# Shaping a nanobody against Coiled-coil domain-containing protein 58

The surface covered by this nanobody is mostly helical, with hydrophobic side chains lying among acidic, basic and polar ones. It belongs to Coiled-coil domain-containing protein 58 from Physalacriaceae, and the sequence shown may be just one domain. All structures and binding effects described here are computed, not measured.

Target: MRLNRANAVMRDRAREQSGRSGQGTVQDQACSYLWQELMANWSRRTQLVQYCVDVVDKSLQDKKDIVQNDASSPAEQRKAQAEMYTDQVKRTQIHRELTVEVIVRKRSVDAFRSRCKYFEPPATDEEGRKMWFGSQP

Starting nanobody: EVQLVESGGGLVQTGDSLRLSCAASGSISSFYWVAWFRQAPGKQRELVARVIPELGTYYADFAKVRFTISRDTAKQTVYLQMSSLRPEDTAVYYCAVDTKDGLYWGQGTQVTVSS

Structure prediction before any mutation:
């Protein structure tokens, strides 16, 4: 959600509730709303990435066990070895997505700072504060 | 090939604290992530905590309050600080790292928490 859209939503809500002239007050509320949405989206995406990492890592370990098991047939060992190669390709793709994710998150924090100059994540948001302060040069 | 050596496990009492260490044979700043897992008798290995550089730290629900993962890149070491230990924390604790060349595991360190 872009900040301008969030500002518009918060302006409408503030006018309905209080009748206050809104842009300064609405801007603060819009910034908090947008930050919460960013953090929620990033948490969901991190969970998906961790799930994908866990699935591929388990698959690799299972196939490594087959390759190293003398009781496995040579055909089973060759098949597992080939499938490990495919799993390594998937790991590489996941790591490329993580690299892009880091860049996108840093750009999003920078854009947020430029639009929300007085905002700081609440003290209760430890992960949000790590992203906020850890993204500084 | 990355080698990982865990240390710091042992027998402790309920309520004690314990710090696990994992010395890595490579530059841990270049790894895609570092993590601690544990395996209790008769259970599947489970994630305790993971650091994905630049993206953040994840803790399993049982670890969120009581455990802290950290890194010392100068010493090439990953830590797990455990506090308020309980008998259900009894397990072999494994260090794991993910690299461009693959996933590597340590041999594990036993943690036993007596009541």
């Amino acid at each position: 959600m872009r900040l301008n859209r969030a500002n518009a939503v918060m302006r409408d809500r503030a006018r309905e509730q209080s009748g206050r002239s809104g842009q300064g007050t609405v801007q603060d509320q819009a910034c908090s709303y947008l930050w919460q949405e960013l953090m929620a989206n990033w948490s969901r995406r991190t969970q998906l990435v961790q799930y994908c990492v866990d699935v591929v890592d388990k698959s690799l370990q299972d196939k490594k066990d087959i390759v190293q098991n003398d009781a496995s047939s040579p055909a089973e060992q060759r098949k597992a070895q080939a499938e490990m190669y495919t799993d390594q390709v998937k790991r590489t793709q996941i790591h490329r997505e993580l690299t892009v994710e880091v860049i996108v998150r840093k750009r999003s924090v920078d854009a947020f700072r430029s639009r929300c100059k007085y905002f700081e994540p609440p003290a209760t948001d430890e992960e949000g504060r790590k992203m906020w302060f850890g993204s500084q040069p | 090939e990355v080698q990982l050596v865990e240390s710091g496990g042992g027998l402790v009492q309920t309520g004690d604290s314990l710090r696990l260490s994992c010395a890595a044979s490579g530059s841990i700043s270049s790894f895609y992530w570092v993590a601690w897992f544990r395996q209790a008798p008769g259970k599947q290995r489970e994630l305790v905590a993971r650091v994905i550089p630049e993206l953040g730290t994840y803790y399993a629900d049982f670890a969120k309050v009581r455990f802290t993962i950290s890194r010392d890149t100068a010493k090439q070491t990953v830590y797990l600080q455990m506090s308020s230990l309980r008998p259900e924390d009894t397990a072999v604790y494994y260090c794991a790292v993910d690299t461009k060349d693959g996933l590597y595991w340590g041999q594990g360190t036993q943690v036993t928490v007596s009541s």

Residues are numbered sequentially along each chain, not by an antibody scheme. The binder's loops CDR1, CDR2 and CDR3 all meet the target. Every substitution is in the binder, and each mutant is built from and compared with the running best, initially the starting nanobody.

## CDR2 against the target's helices

What happens with arginine 50 to tyrosine plus leucine 55 to tyrosine?

Result: The pair is predicted to weaken binding. In CDR2, Arg50 forms a salt bridge with the target's Asp54, while Leu55 rests on its Leu98, Glu101, Val102 and Arg105. The mutant has no reliable pose, so lost charge and added bulk are both possible causes.

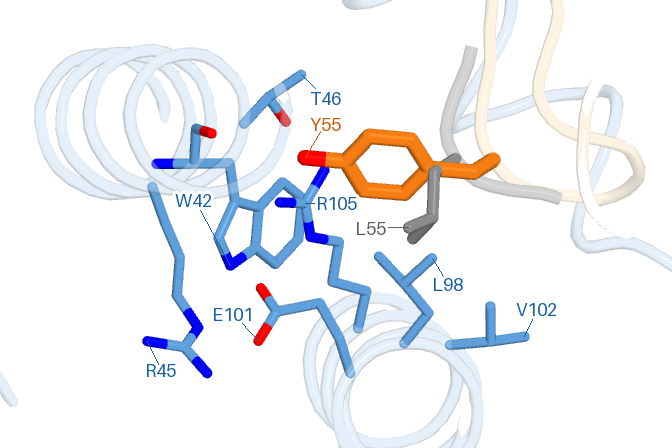
Leucine 55 to tyrosine, overlaid on the earlier pose near target Thr46, Leu98, Val102 and Arg105, with the old side chain gray, the new one orange and target residues blue. These views use one predicted model apiece and draw its polar contacts as dashes; the description keeps to bonds found in a majority of the models.

How does leucine 55 to isoleucine fare?

Result: This mutant is predicted to strengthen binding and becomes the running best. Ile55 still touches the target's Glu101, Val102 and Arg105, trades Leu98 for Thr46, and makes backbone hydrogen bonds with Thr46 and Arg105. The binder's Ile52 also gains contact with target Gln50. Branching closer to the backbone may seat the loop better while keeping its hydrophobic character.

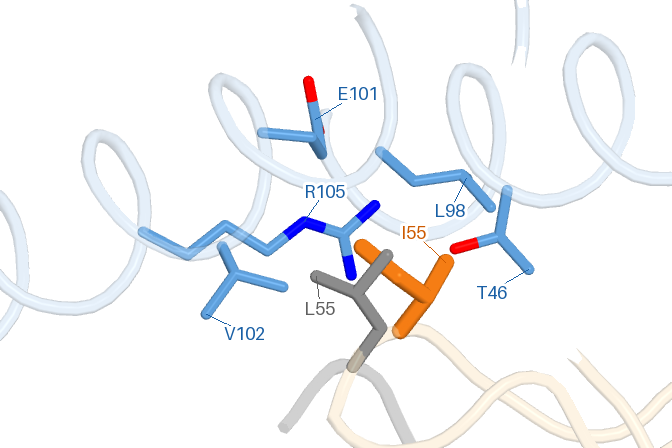
Leucine 55 to isoleucine, beside target Thr46, Leu98, Glu101, Val102 and Arg105.

What does arginine 50 to serine do?

Result: It is predicted to weaken binding sharply. In the running best, Arg50 now lies against the target's Val53 and pairs with its Asp57. No dependable pose emerges for the mutant, but a short, neutral serine presumably cannot replace either interaction.

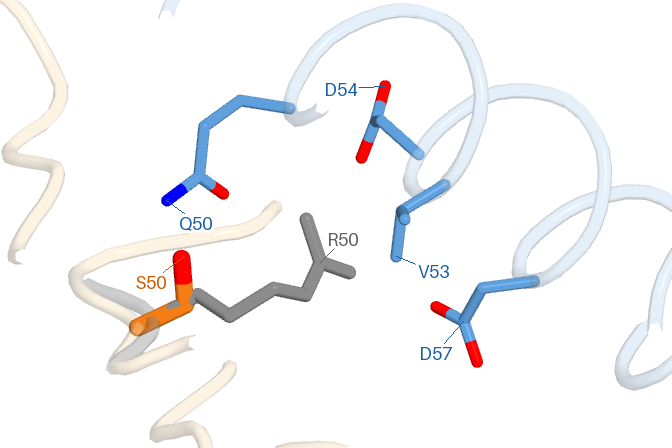
Arginine 50 to serine, overlaid on the earlier pose near target Gln50, Val53, Asp54 and Asp57.

## CDR1 and CDR3 at Arg91 and His95 of the target

What follows from tyrosine 32 to glutamine with aspartate 98 to glutamate?

Result: Together they are predicted to weaken binding greatly. Tyr32 in CDR1 leans on the target's His95, and Asp98 in CDR3 hydrogen-bonds to that histidine and pairs with target Arg91. Removing the ring or lengthening the acid could disturb this cluster, though the mutant's placement is too uncertain to tell.

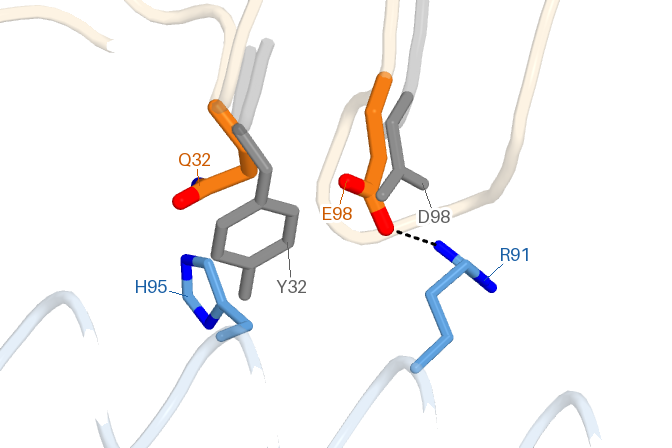
Tyrosine 32 to glutamine and aspartate 98 to glutamate, with target Arg91 and His95.

## The loops around the target's Gln50 and Arg91

What is the effect of glycine 56 to asparagine?

Result: The substitution is predicted to weaken binding severely. Gly56 in CDR2 makes a backbone hydrogen bond with the target's Gln50, and the mutant cannot be placed with confidence. The loop may need glycine's small size or its freedom to adopt unusual backbone angles.

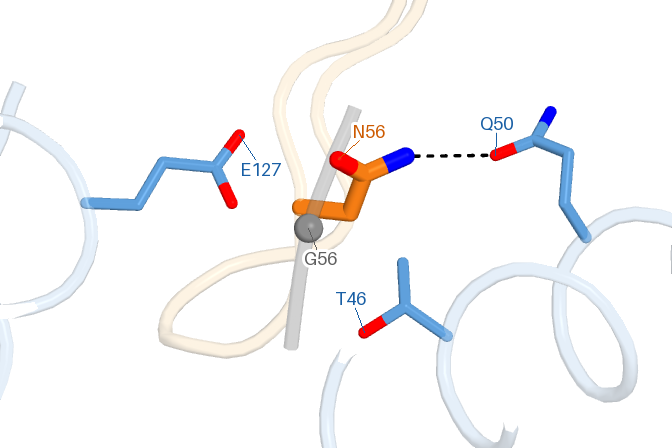
Glycine 56 to asparagine, near target Thr46, Gln50 and Glu127.

And glycine 56 to tryptophan?

Result: This too is predicted to weaken binding greatly, again without a trustworthy pose. A large ring may crowd the backbone's approach to target Gln50. Since both a polar and an aromatic replacement fare badly, giving up glycine is the likelier problem.

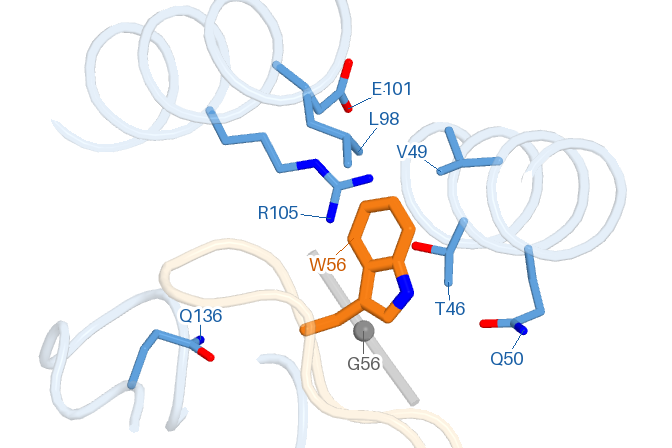
Glycine 56 to tryptophan, among target Thr46, Val49, Gln50, Leu98 and Arg105.

How does the binder respond to arginine 50 to asparagine with threonine 99 to tyrosine?

Result: The combination is predicted to weaken binding by a wide margin, and its pose is unresolved. Asparagine lacks the charge Arg50 offers to target Asp57, while tyrosine adds bulk where Thr99 in CDR3 makes a backbone hydrogen bond with target Arg91. Either could be responsible.

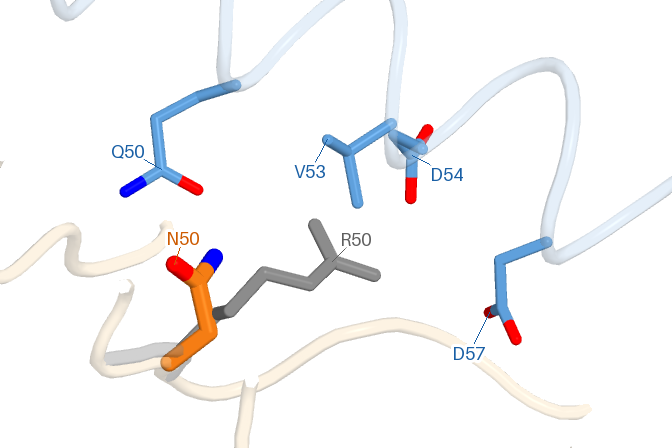
Arginine 50 to asparagine, overlaid on the earlier pose near target Gln50, Val53, Asp54 and Asp57.

What comes of isoleucine 52 to leucine with tyrosine 58 to lysine?

Result: The pair is predicted to strengthen binding, and both substitutions enter the running best. Position 52 moves from the target's Gln50 and Leu98 to its Val49 and Gln50. Lys58 keeps the tyrosine's contact with Gln50 and adds a salt bridge to target Asp54, which plausibly helps on this acidic stretch. Elsewhere, the binder's Arg50 gains a hydrogen bond to the Gln50 backbone, and its Asp98 loses the one to target His95. This mutant alone cannot divide the credit.

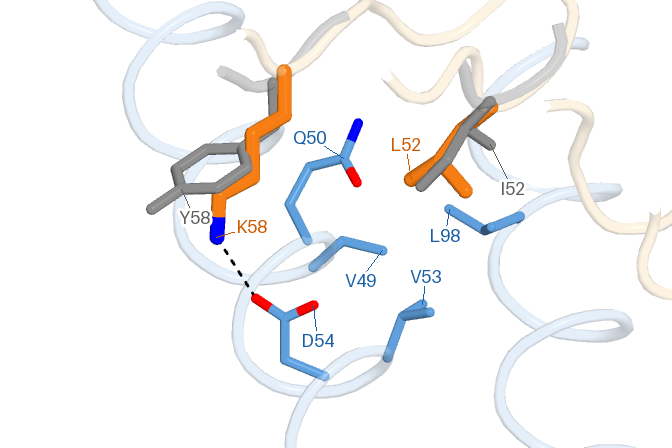
Isoleucine 52 to leucine and tyrosine 58 to lysine, with target Val49, Gln50, Val53, Asp54 and Leu98.

## CDR2 beside the target's Val102

What happens with glutamate 54 to glycine?

Result: The mutant is predicted to strengthen binding and takes over as the running best. Glu54 touches the target's Val102 and forms a salt bridge with its Lys106, whereas Gly54 only grazes Val102, Arg105 and Pro137. These thinner contacts do not explain the gain. Glycine may let the loop settle more comfortably.

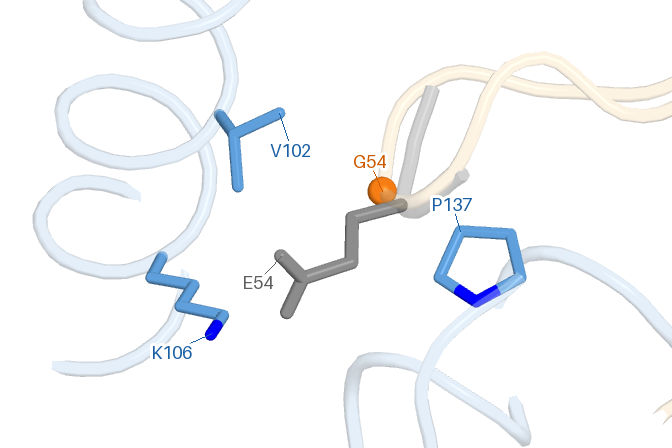
Glutamate 54 to glycine, near target Val102, Lys106 and Pro137.

## The charged patches

How does aspartate 98 to glutamate fare alongside threonine 99 to tyrosine?

Result: These substitutions are predicted to weaken binding substantially. Like the aspartate, Glu98 pairs with target Arg91 and sits near the similarly charged target Asp57, and it now also presses against Arg91. Tyr99 loses the threonine's backbone hydrogen bond to Arg91 and finds no lasting partner. The binder shifts, suggesting that keeping the salt bridge is not enough.

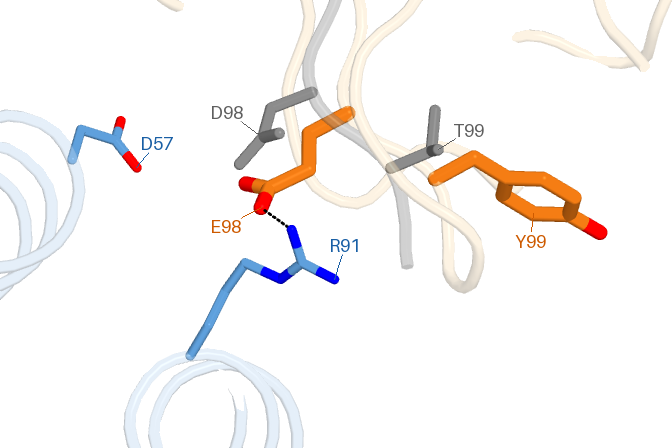
Aspartate 98 to glutamate and threonine 99 to tyrosine, with target Asp57 and Arg91.

What about tyrosine 32 to asparagine with arginine 50 to serine?

Result: The mutant is predicted to weaken binding drastically. By now Tyr32 rests on the target's Arg91 and His95, while Arg50 hydrogen-bonds with its Gln50 and pairs with its Asp54. The mutant docks differently, with Asn32 making no stable contact and Ser50 bonding to target Glu37. The original arrangement probably depends on one or both lost side chains.

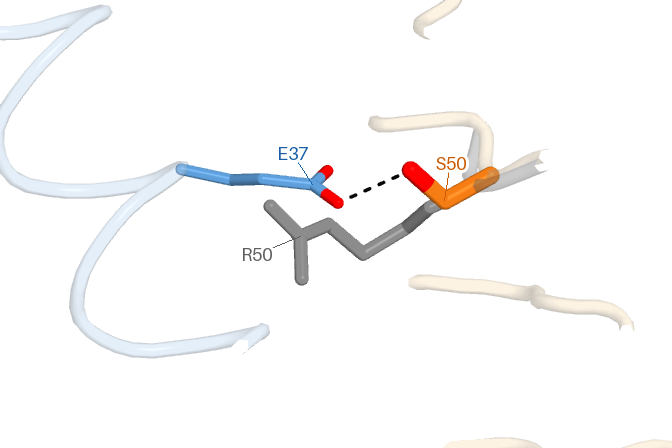
Arginine 50 to serine beside target Glu37, with the old binder overlaid on the new pose.

What does arginine 50 to glutamine do?

Result: It is predicted to weaken binding greatly, and no convincing pose is found. Glutamine could still hydrogen-bond with target Gln50, but it is shorter and cannot form the salt bridge to target Asp54. Taken with the other replacements here, this suggests a need for arginine's charge and reach.

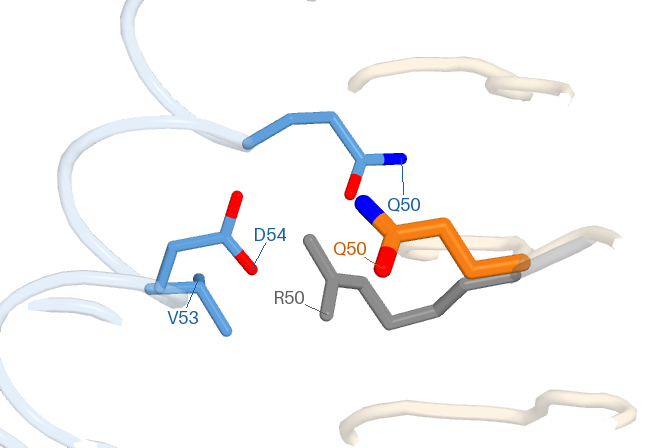
Arginine 50 to glutamine, overlaid on the earlier pose near target Gln50, Val53 and Asp54.

What follows from isoleucine 55 to glutamate with aspartate 98 to glutamine?

Result: The two are predicted to weaken binding severely, leaving the pose in doubt. Glutamate puts a charge where Ile55 now nestles among the target's Thr46, Leu98, Glu101, Val102 and Arg105. Glutamine removes the charge that pairs with target Arg91. Both could be costly, and their effects cannot be separated.

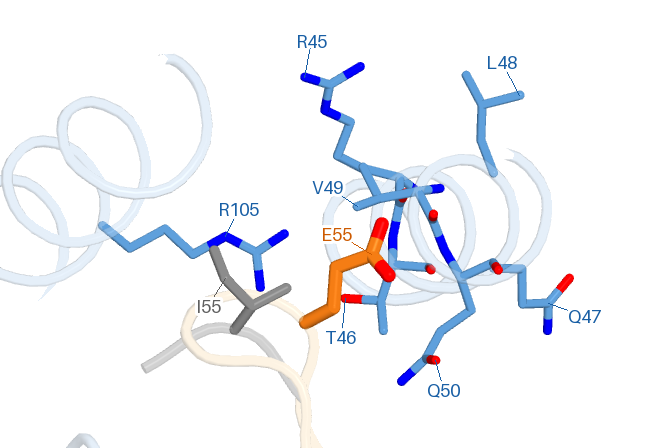
Isoleucine 55 to glutamate, overlaid on the earlier pose near target Arg45, Thr46, Val49 and Arg105.

What is the effect of returning lysine 58 to tyrosine?

Result: The reversal is predicted to weaken binding sharply. Tyr58 still touches the target's Gln50 but forms no salt bridge with its Asp54. The binder's Arg50 gains a salt bridge to target Asp57 and loses a backbone hydrogen bond with Gln50, while its Trp33 stops bonding to Asp57. Changed on its own here, lysine evidently matters, probably through its charge.

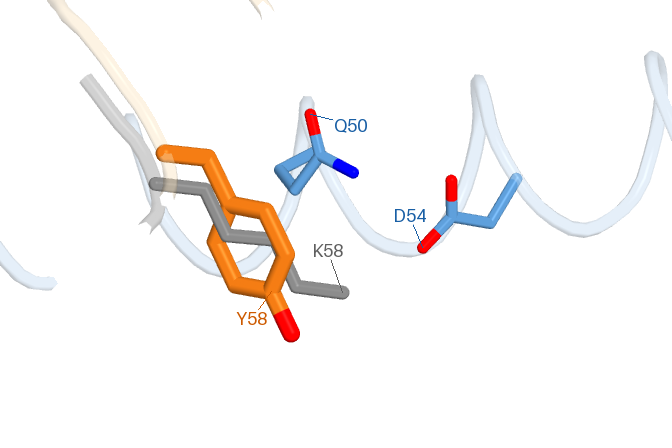
Lysine 58 to tyrosine, with target Gln50 and Asp54.

## CDR1 over the target's His95

How does tyrosine 32 to tryptophan fare?

Result: This substitution is predicted to weaken binding. Trp32 keeps the tyrosine's contacts with the target's Arg91 and His95, reaches its Thr92 and adds a hydrogen bond to His95. However, the binder's neighboring Trp33 loses its hydrogen bond to target Asp57. The larger ring may gain locally while unsettling the rest of the fit.

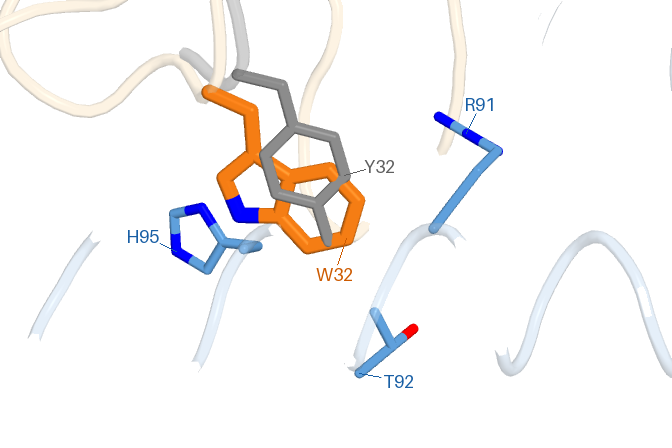
Tyrosine 32 to tryptophan, against target Arg91, Thr92 and His95.

## The tip of CDR2

What happens with glycine 54 to valine?

Result: Valine is predicted to weaken binding considerably. Where glycine only brushes the target, it sits against Val102 and Met131. Elsewhere, some binder contacts form and others break, including Tyr32 with target Arg91 and Trp33 with target Asp57. Glycine outperforms both glutamate and valine, suggesting that the loop needs room or flexibility here.

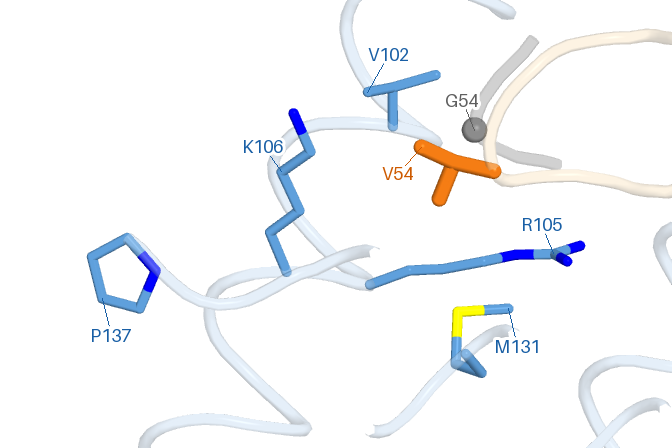
Glycine 54 to valine, near target Val102, Arg105, Met131 and Pro137.

What comes of isoleucine 55 to valine?

Result: The mutant is predicted to weaken binding. Val55 preserves the backbone hydrogen bonds with the target's Thr46 and Arg105 and still touches Thr46 and Leu98, but it no longer lies against Glu101, Val102 or Arg105. One carbon shorter, it seems to underfill the site.

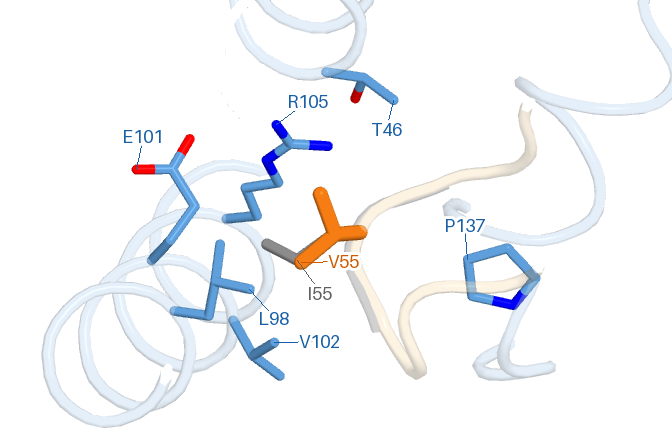
Isoleucine 55 to valine, with target Thr46, Leu98, Glu101, Val102 and Arg105.

What does glycine 56 to serine do?

Result: It is predicted to weaken binding greatly. Gly56 now only skims the target's Thr46, Gln50 and Pro137, whereas Ser56 presses on Thr46 and hydrogen-bonds to Gln50. In exchange, the binder's Arg50 loses its backbone-mediated bonds with Gln50, and its Ile55 loses the one with Thr46. Even a small side chain appears to displace its neighbors, in keeping with the results for asparagine and tryptophan.

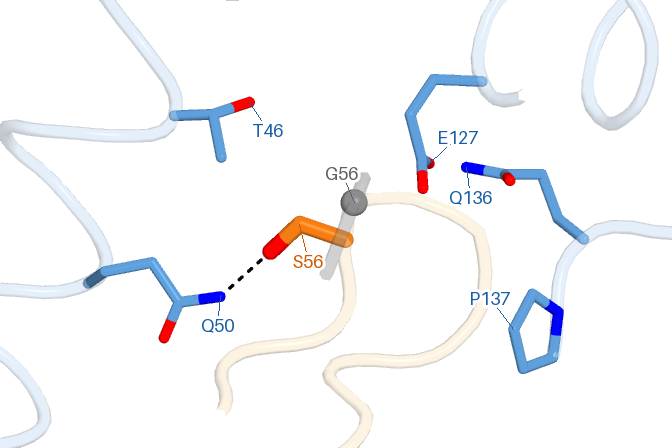
Glycine 56 to serine, near target Thr46, Gln50, Gln136 and Pro137.

## What this target wants from a binder

The overall best design carries isoleucine 52 to leucine, glutamate 54 to glycine, leucine 55 to isoleucine and tyrosine 58 to lysine, all in CDR2. Its interface is modelled with confidence, and it is predicted to bind far more strongly than the starting nanobody.

Final nanobody: EVQLVESGGGLVQTGDSLRLSCAASGSISSFYWVAWFRQAPGKQRELVARVLPGIGTKYADFAKVRFTISRDTAKQTVYLQMSSLRPEDTAVYYCAVDTKDGLYWGQGTQVTVSS

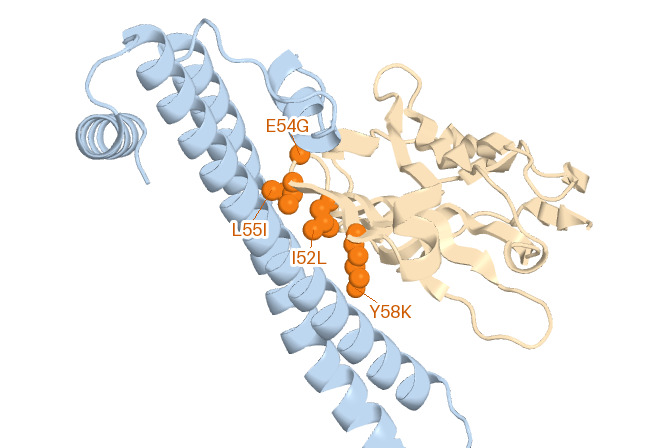
The whole final complex, with the target pale blue, the binder pale orange and side chains that differ from the start as orange spheres.

The predictions favor long, positive side chains at binder positions 50 and 58, where arginine and lysine meet the target's Gln50 and Asp54. They favor isoleucine at 55, filling the space between the target's Thr46, Leu98, Glu101, Val102 and Arg105, with glycines on either side at 54 and 56. The binder's Leu52 covers target Val49, Gln50 and Val53, although its own contribution is never isolated.

Outside CDR2, the favored design keeps Tyr32 on the target's Arg91 and His95, and Trp33 bonded to its Asp57. The binder's framework Arg71 bonds to the backbone of target Pro137. Binder Asp98 and Thr99 hold target Arg91, though they are only ever changed alongside other residues.

The predictions argue against neutral replacements at binder positions 50 and 58, side chains at 54 or 56, a shorter residue at 55 and a larger ring at 32. Here, a new contact seems worthwhile only when the surrounding ones stay well seated.